Q: The target is a bacterial Ig domain-containing protein from Enterococcus, possibly just one domain of it.

Target sequence: MKYKRNIKMKEYTLGKDTHVSGELLGDIKTIRLEVDGELKRGSTLEFTDKTAFNYYAIDKIKNKHSKVYMVAFDDNDQYVLKRRVKIK

Starting binder: MDELIERFLRVLGDEEVRRLEIEAFGVTPEQVSHLSPEEIVFHMVEGAYDEGYFKSIPPEAYRIFEEMKALA

Predicted complex (target, then binder):
Amino acid sequence: MKYKRNIKMKEYTLGKDTHVSGELLGDIKTIRLEVDGELKRGSTLEFTDKTAFNYYAIDKIKNKHSKVYMVAFDDNDQYVLKRRVKIK
Amino acid sequence: MDELIERFLRVLGDEEVRRLEIEAFGVTPEQVSHLSPEEIVFHMVEGAYDEGYFKSIPPEAYRIFEEMKALA
Repeated sequence: MKYKRNIKMKEYTLGKDTHVSGELLGDIKTIRLEVDGELKRGSTLEFTDKTAFNYYAIDKIKNKHSKVYMVAFDDNDQYVLKRRVKIK
Repeated sequence: MDELIERFLRVLGDEEVRRLEIEAFGVTPEQVSHLSPEEIVFHMVEGAYDEGYFKSIPPEAYRIFEEMKALA
């Protein structure tokens, strides 16, 4: 089955998790974490229809009140979507 | 699903869908200009948006959105 572009993520537990984890659906090349409006370093992926990801985030997510998004970009480095990381 | 997305866009309009994306996420008009309105609607249905952003859309558009959510 072919997937439309999307991000699906597990909750991130502050103090326990080191990575934001989930699946990328469809043709997504790069993900970048955005923390309180600041985009962080990207992670480039090679297979795009359905791809598991683990984004190392422990040094970037400092408290549960931060507004944290995972941001997806296509192979032209153009914005696709962003989705809120749920922090508990 | 594609038929419902087309109905939604006929009621709401491409420009309003792009404005909702800008408003929800603080992205620029240039960033959204590269996205098809159909894909933005798909992201709305799949839960990319807080549903509170729909409080100002026409009731017919909201009913179509609810139909799309039921199929998703």

A: Everything said here about structures and binding comes from computation, not measurement.

Q: Binder E39 forms a salt bridge with target R5, and binder E46 has a backbone hydrogen bond with target R83. E39→K/E46→Q: good idea or bad idea?

A: Bad idea; predicted binding drops sharply, and the binder finds no reliable placement. Lysine would put a positive charge opposite target R5, and glutamine removes an acid near a basic surface. Either could be responsible. The starting binder remains the template.

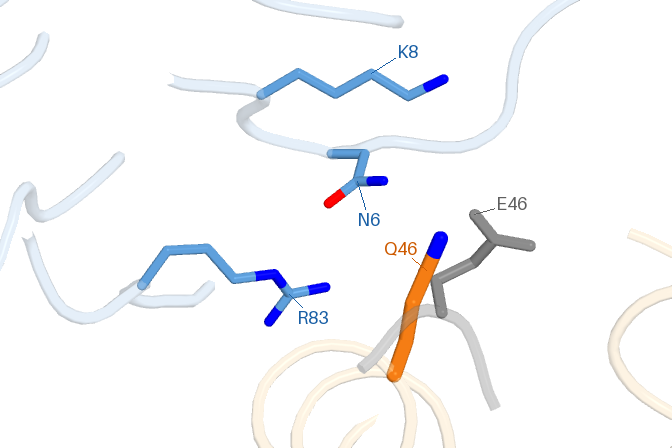
E46→Q near target N6, K8 and R83, with the old side chain gray, the new one orange and target residues blue. Dashes in these pictures mark polar contacts in a single prediction; the discussion ignores those that don't recur across predictions.

Q: Binder H34 lies against target Q78 and hydrogen-bonds to it. In what direction, if any, would H34→Q/E46→M move binding?

A: Far downward in the prediction, with no dependable docking. Glutamine may not reproduce the histidine ring's fit, and methionine again takes the charge from position 46.

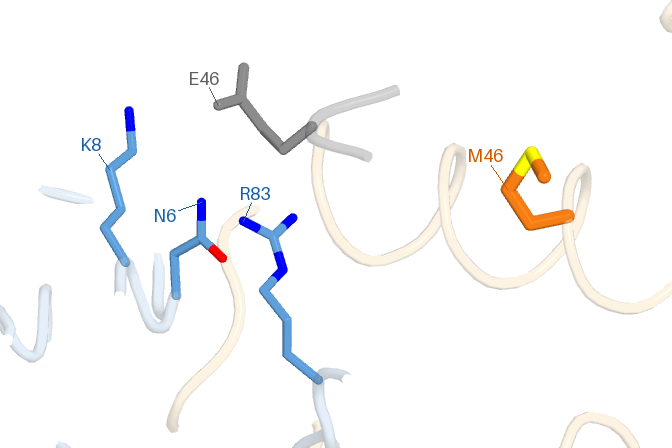
E46→M laid onto the earlier pose, near target N6, K8 and R83.

Q: Binder E21 touches and hydrogen-bonds to target Y79. Binder H43 bonds to the backbone of target R5 and rests on V80 and L81. Is my colleague right that E21→F/H43→Q is predicted to bind more poorly than the template?

A: Yes, much more poorly, and its placement is uncertain. Phenylalanine cannot keep the hydrogen bond, while glutamine lacks a flat ring to cover the two hydrophobic residues. Both losses plausibly matter.

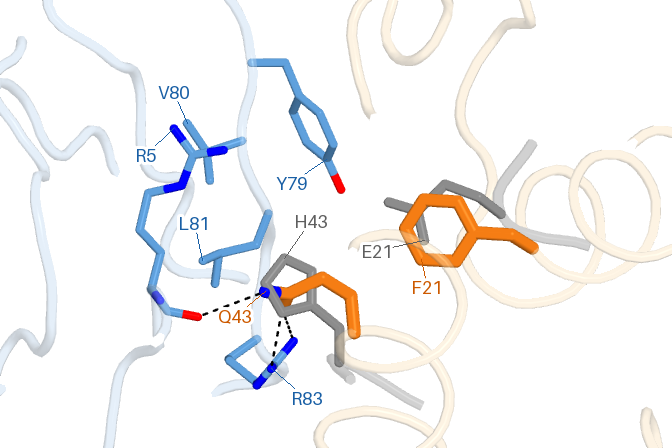
H43→Q and E21→F with target R5, Y79, V80, L81 and R83.

Q: Binder I5 has no lasting target contact, and binder F42 leans on target K4. Should I prioritize I5→T/F42→Y?

A: Yes, predicted binding rises greatly, and this becomes the template. Y42 keeps target K4 and also reaches N6, while T5 stays out of contact. A ring with a polar tip may suit this polar patch, though the threonine could contribute indirectly.

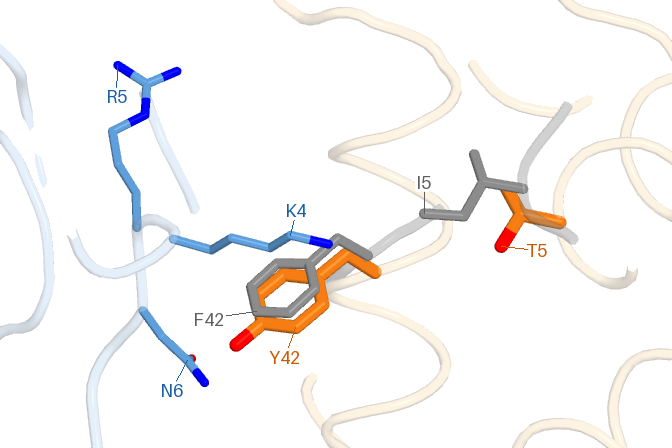
F42→Y and I5→T, with target K4, R5 and N6.

Q: Binder E38 makes no regular contact, and Y42 now touches target K4 and N6. E38→R/Y42→F: good idea or bad?

A: Bad; modelled binding falls a long way. The binder shifts, and neither new residue holds a contact. Binder E21 stops resting on target Y79, and binder E46 loses its backbone bond with target R83. Added positive charge near a basic target, the missing hydroxyl, or both could explain it.

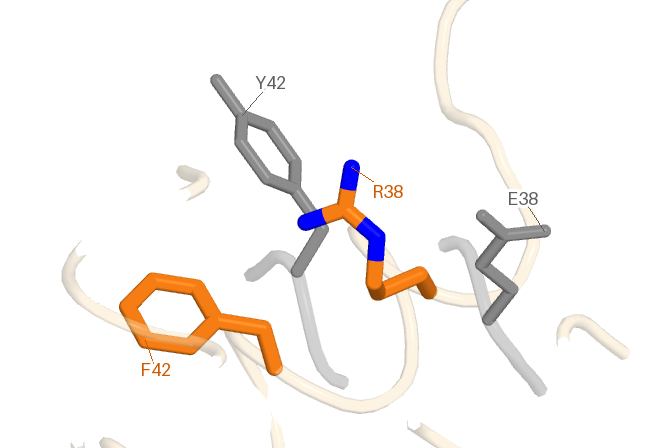
Y42→F and E38→R, with the old binder laid onto the new pose and no target residue close enough to draw.

Q: Neither E38 nor Y53 of the binder consistently touches the target. Which way would E38→R/Y53→E move binding?

A: Steeply downward, the prediction says, with no settled position on the target. Direct contacts don't explain this. E38→R appears in both of these last two designs, which casts suspicion on it without isolating it.

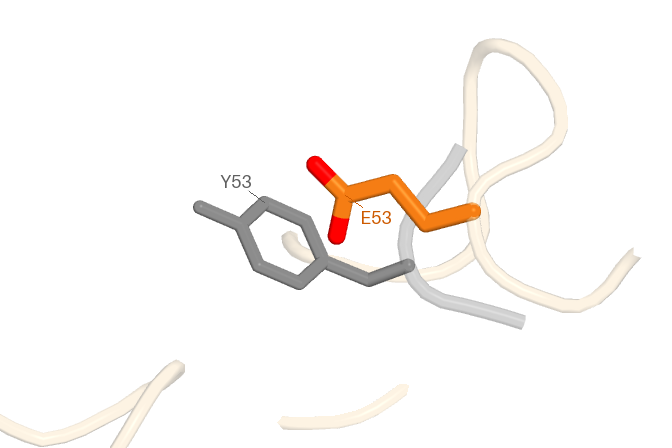
Y53→E laid onto the earlier pose, with no target residue close enough to draw.

Q: In this template, binder E46 forms a salt bridge with target K8 besides its backbone bond with R83, and binder Y42 meets target K4 and N6. My colleague expects Y42→Q/E46→Q to bind more poorly. Is that true?

A: Your colleague matches the prediction: it is far weaker and has no trustworthy docking. Glutamine offers neither the broad ring at 42 nor the charge at 46, so two supports on helix 4 probably go together.

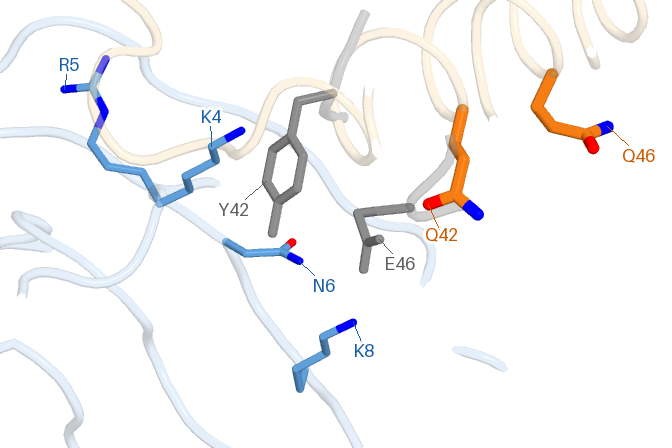
E46→Q and Y42→Q laid onto the earlier pose, with target K4, R5, N6 and K8.

Q: Binder I40 has no steady partner on the target. Should I prioritize I40→L/Y42→F, which also alters the ring touching target K4 and N6?

A: No, predicted binding falls. F42 keeps target K4 but loses N6, and L40 makes no contact. Binder V32 now touches target Y79, and binder H34 and H43 bond to the backbones of target Y79 and V80, respectively, while binder E21 no longer rests on Y79. These gains apparently don't compensate. Both returns to phenylalanine fare worse, suggesting the hydroxyl helps, although each comes with another change.

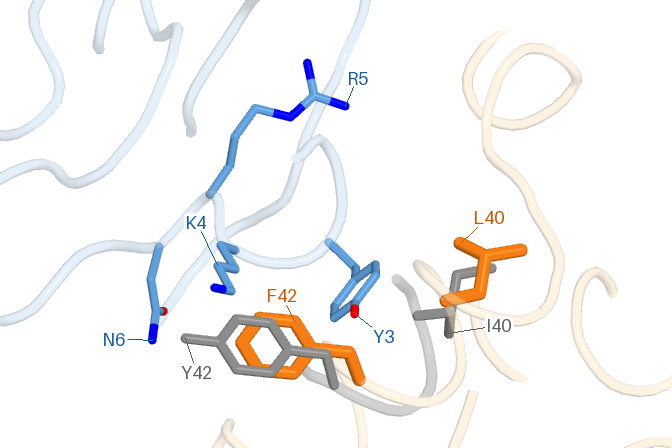
Y42→F and I40→L with target Y3, K4, R5 and N6.

Q: Binder E21 touches and hydrogen-bonds to target Y79, while binder Y53 is out of contact. Is E21→F/Y53→E a good idea?

A: A bad one; computed binding drops heavily, and no clear arrangement emerges. Both designs with F21 lose their placement, hinting that target Y79 prefers a hydrogen-bond partner here to another ring.

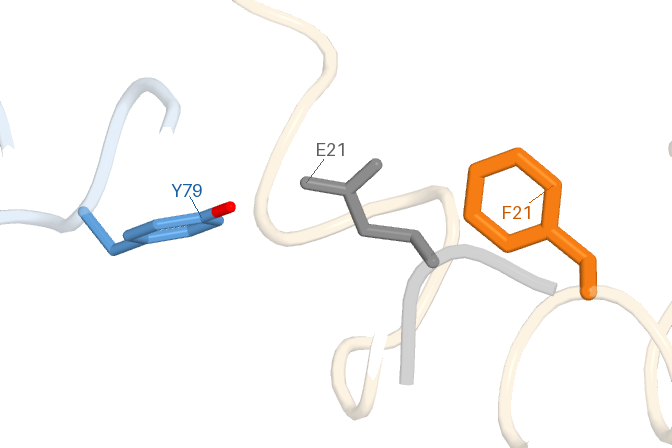
E21→F laid onto the earlier pose, beside target Y79.

Q: Binder Y53 in helix 5 and L71 in helix 6 both lack regular target contacts. In what direction would Y53→E/L71→E move binding?

A: Upward in the prediction, making this the template. Neither glutamate gains a contact, so the cause is unclear; extra negative charge may complement the target's basic face from a distance. E53 is tolerated here, which points toward E38→R and E21→F in its earlier pairings.

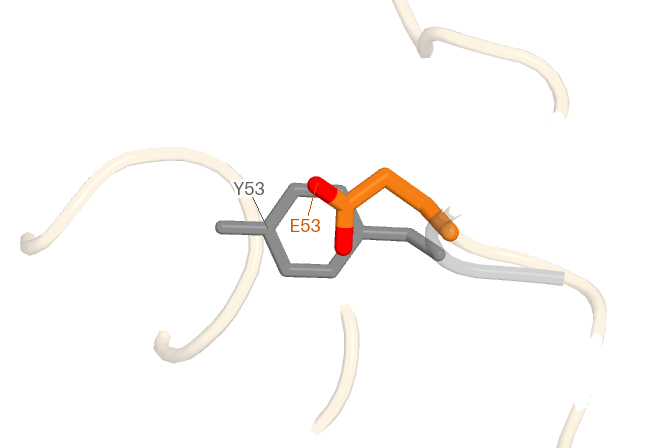
Y53→E, with no target residue close enough to draw.

Q: Two binder loop residues are V27, which rests on target Y79, and A48, which only grazes target K82 and R83. Is my colleague right to expect poorer binding from V27→L/A48→L?

A: No, it is predicted to bind more strongly and becomes the template. L27 keeps target Y79, and L48 settles against target L81 and R83. Leucine probably fills space that alanine leaves empty, though either change could be behind the gain. It comes even as binder E21 and Q31 stop resting on target Y79 and binder Y42 loses target N6, so those contacts seem dispensable here.

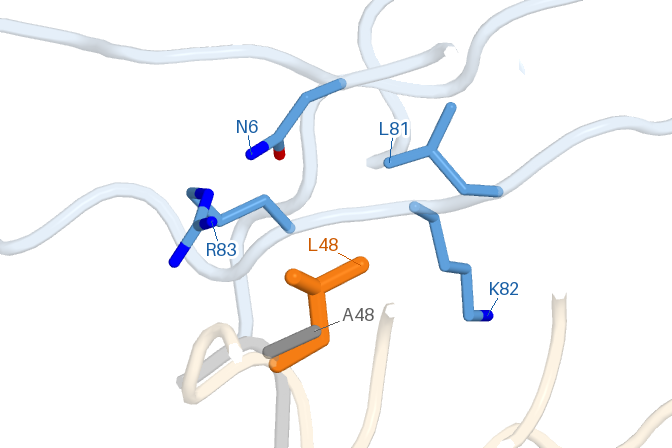
A48→L with target N6, L81, K82 and R83.

Q: Binder E39 still pairs with target R5. Binder E46 now hydrogen-bonds to target N6 and keeps its backbone bond with R83. Should I prioritize E39→L/E46→R?

A: No, deprioritize it; predicted binding collapses, and the placement is unreliable. Leucine cannot form the salt bridge, and arginine would bring positive charge toward target K8 and R83. Both probably work against the pairing of an acidic helix with a basic surface.

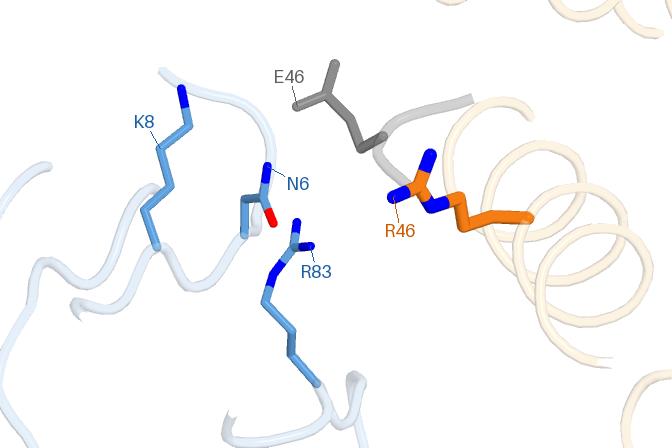
E46→R laid onto the earlier pose, with target N6, K8 and R83.

Q: Binder L20 has no lasting target contact, and L27 lies on target Y79. L20→I/L27→V: good idea or bad?

A: Bad; modelled binding drops a great deal. V27 still touches target Y79, and I20 touches nothing steadily. Binder Q31 regains target Y79 and binder H43 regains target V80, but binder E46 loses its backbone bond with target R83. The contacts hardly explain so large a fall. Valine may fit the loop less well, or the beta-branched isoleucine may disturb helix 2.

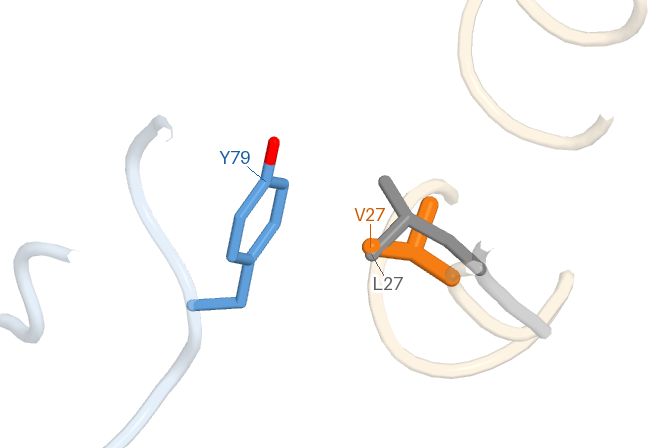
L27→V beside target Y79.

Q: Binder L35 sits against target Y79 and V80, and binder L48 against target L81 and R83. Where would L35→Q/L48→N take binding?

A: Far downward, by prediction. Q35 still touches target Y79 and bonds to the V80 backbone. N48 bonds to the target's K82 backbone and touches R83, but leaves L81. Binder Y42 also regains target N6. The likely lesson is that new hydrogen bonds don't repay lost hydrophobic contact, since polar groups must shed water to make them.

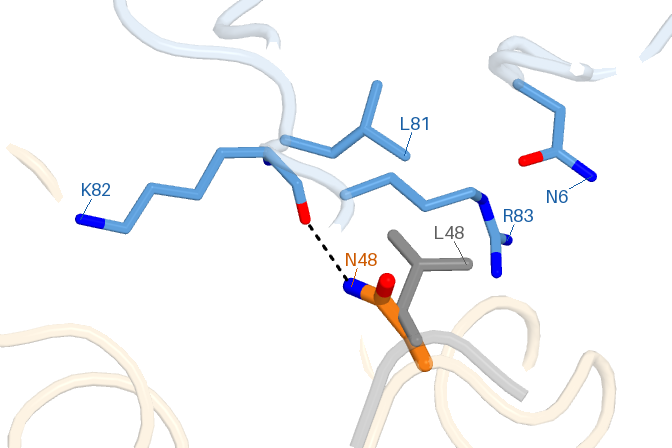
L48→N with target N6, L81, K82 and R83.

Q: L35→W/E39→Q alters the binder's leucine on target Y79 and V80 and its salt bridge to target R5. Is it predicted to bind more poorly, as my colleague thinks?

A: Yes, far more poorly, with no convincing docking. Tryptophan may be too bulky for the leucine's place, and glutamine keeps roughly the glutamate's shape without its charge.

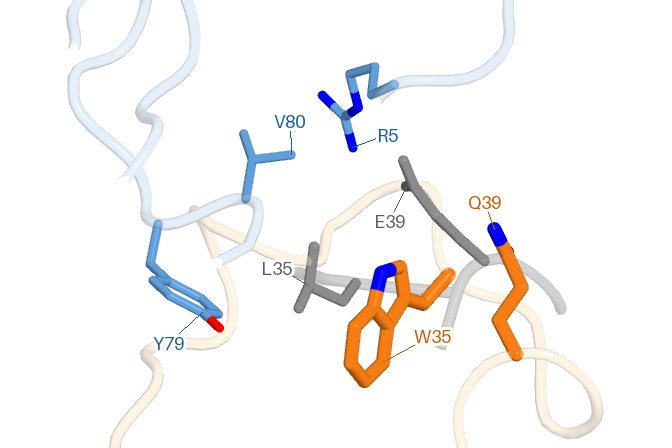
L35→W and E39→Q laid onto the earlier pose, with target R5, Y79 and V80.

Q: Should I prioritize L35→F/E39→Y, which puts rings at those same two binder positions?

A: No, computed binding falls sharply, and the binder's location is uncertain. Tyrosine could lie against target R5 but cannot balance its charge. Phenylalanine, though hydrophobic, may be the wrong shape beside target Y79 and V80.

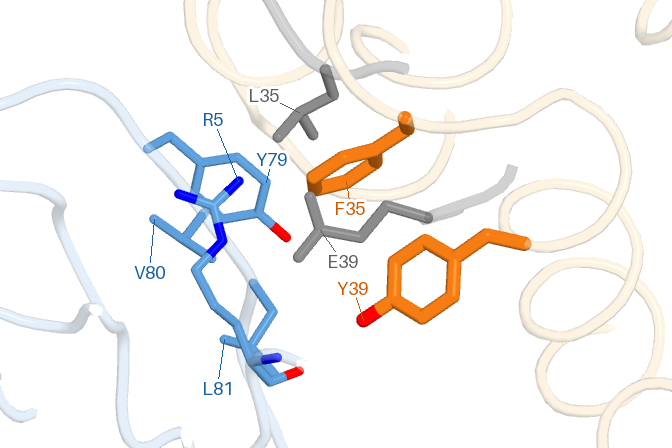
E39→Y and L35→F laid onto the earlier pose, with target R5, Y79, V80 and L81.

Q: Binder L35 covers target Y79 and V80, and binder Y42 leans on target K4. Is L35→W/Y42→E a good idea?

A: No, predicted binding is much weaker, without a dependable placement. A glutamate near target K4 sounds attractive, but the ring may matter more, lying along the lysine's carbon chain. Tryptophan crowding could equally be the cause, even with binder E39 intact.

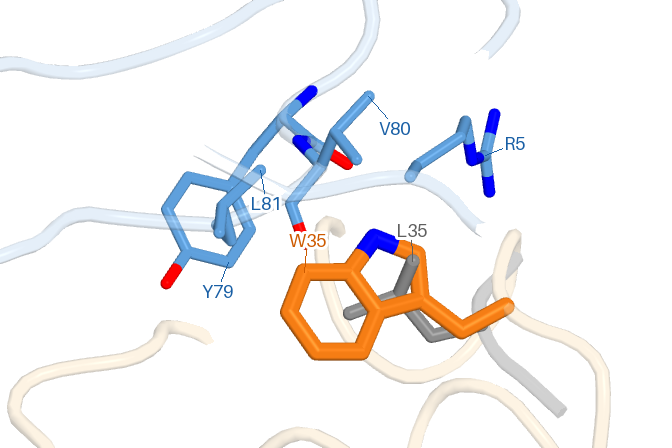
L35→W laid onto the earlier pose, with target R5, Y79, V80 and L81.

Q: Binder E21 hydrogen-bonds to target Y79, and binder E39 pairs with target R5. In what direction would E21→L/E39→S move binding?

A: Strongly downward in the prediction, with no clear docked position. Leucine cannot make the hydrogen bond, and serine is short and uncharged, so two polar anchors are probably lost at once.

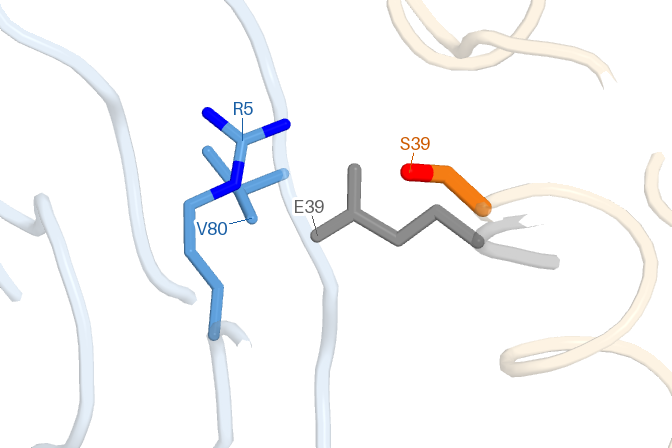
E39→S laid onto the earlier pose, with target R5 and V80.

Q: Which design comes out best overall?

A: The one carrying I5→T/V27→L/F42→Y/A48→L/Y53→E/L71→E. It is predicted to bind far better than the starting binder, with a confidently modelled interface.

Final binder: MDELTERFLRVLGDEEVRRLEIEAFGLTPEQVSHLSPEEIVYHMVEGLYDEGEFKSIPPEAYRIFEEMKAEA

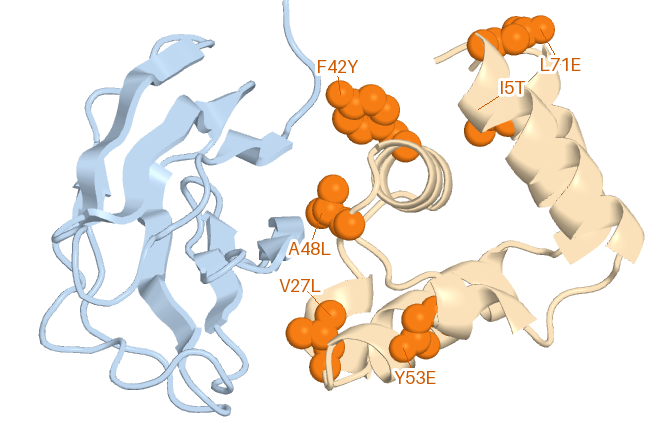
The final complex, with the target pale blue, the binder pale orange and the side chains that differ from the start as orange spheres.

Q: What does this target want from a binder?

A: The predictions favor an acidic binder with well-fitted hydrophobic contacts, although the changes come in pairs, so individual roles are inferred. On helix 4, they favor glutamate at 39 for target R5, glutamate at 46 near target N6 and K8, tyrosine at 42 against target K4, and histidine at 43 for the target's R5 backbone and L81.

In the binder's loops, they favor leucines: 27 on target Y79, 35 on Y79 and V80, and 48 on L81 and R83. Binder E21 and H34 supply hydrogen bonds to target Y79 and Q78. Binder F25 lies against target Y69 and K82 but is never varied. Away from the interface, glutamates at binder positions 53 and 71 help as a pair.

The predictions argue against removing the acids at 21, 39 or 46, adding positive charge to helix 4, putting large rings at 35, or trading the leucines at 35 and 48 for polar side chains, even ones that gain hydrogen bonds.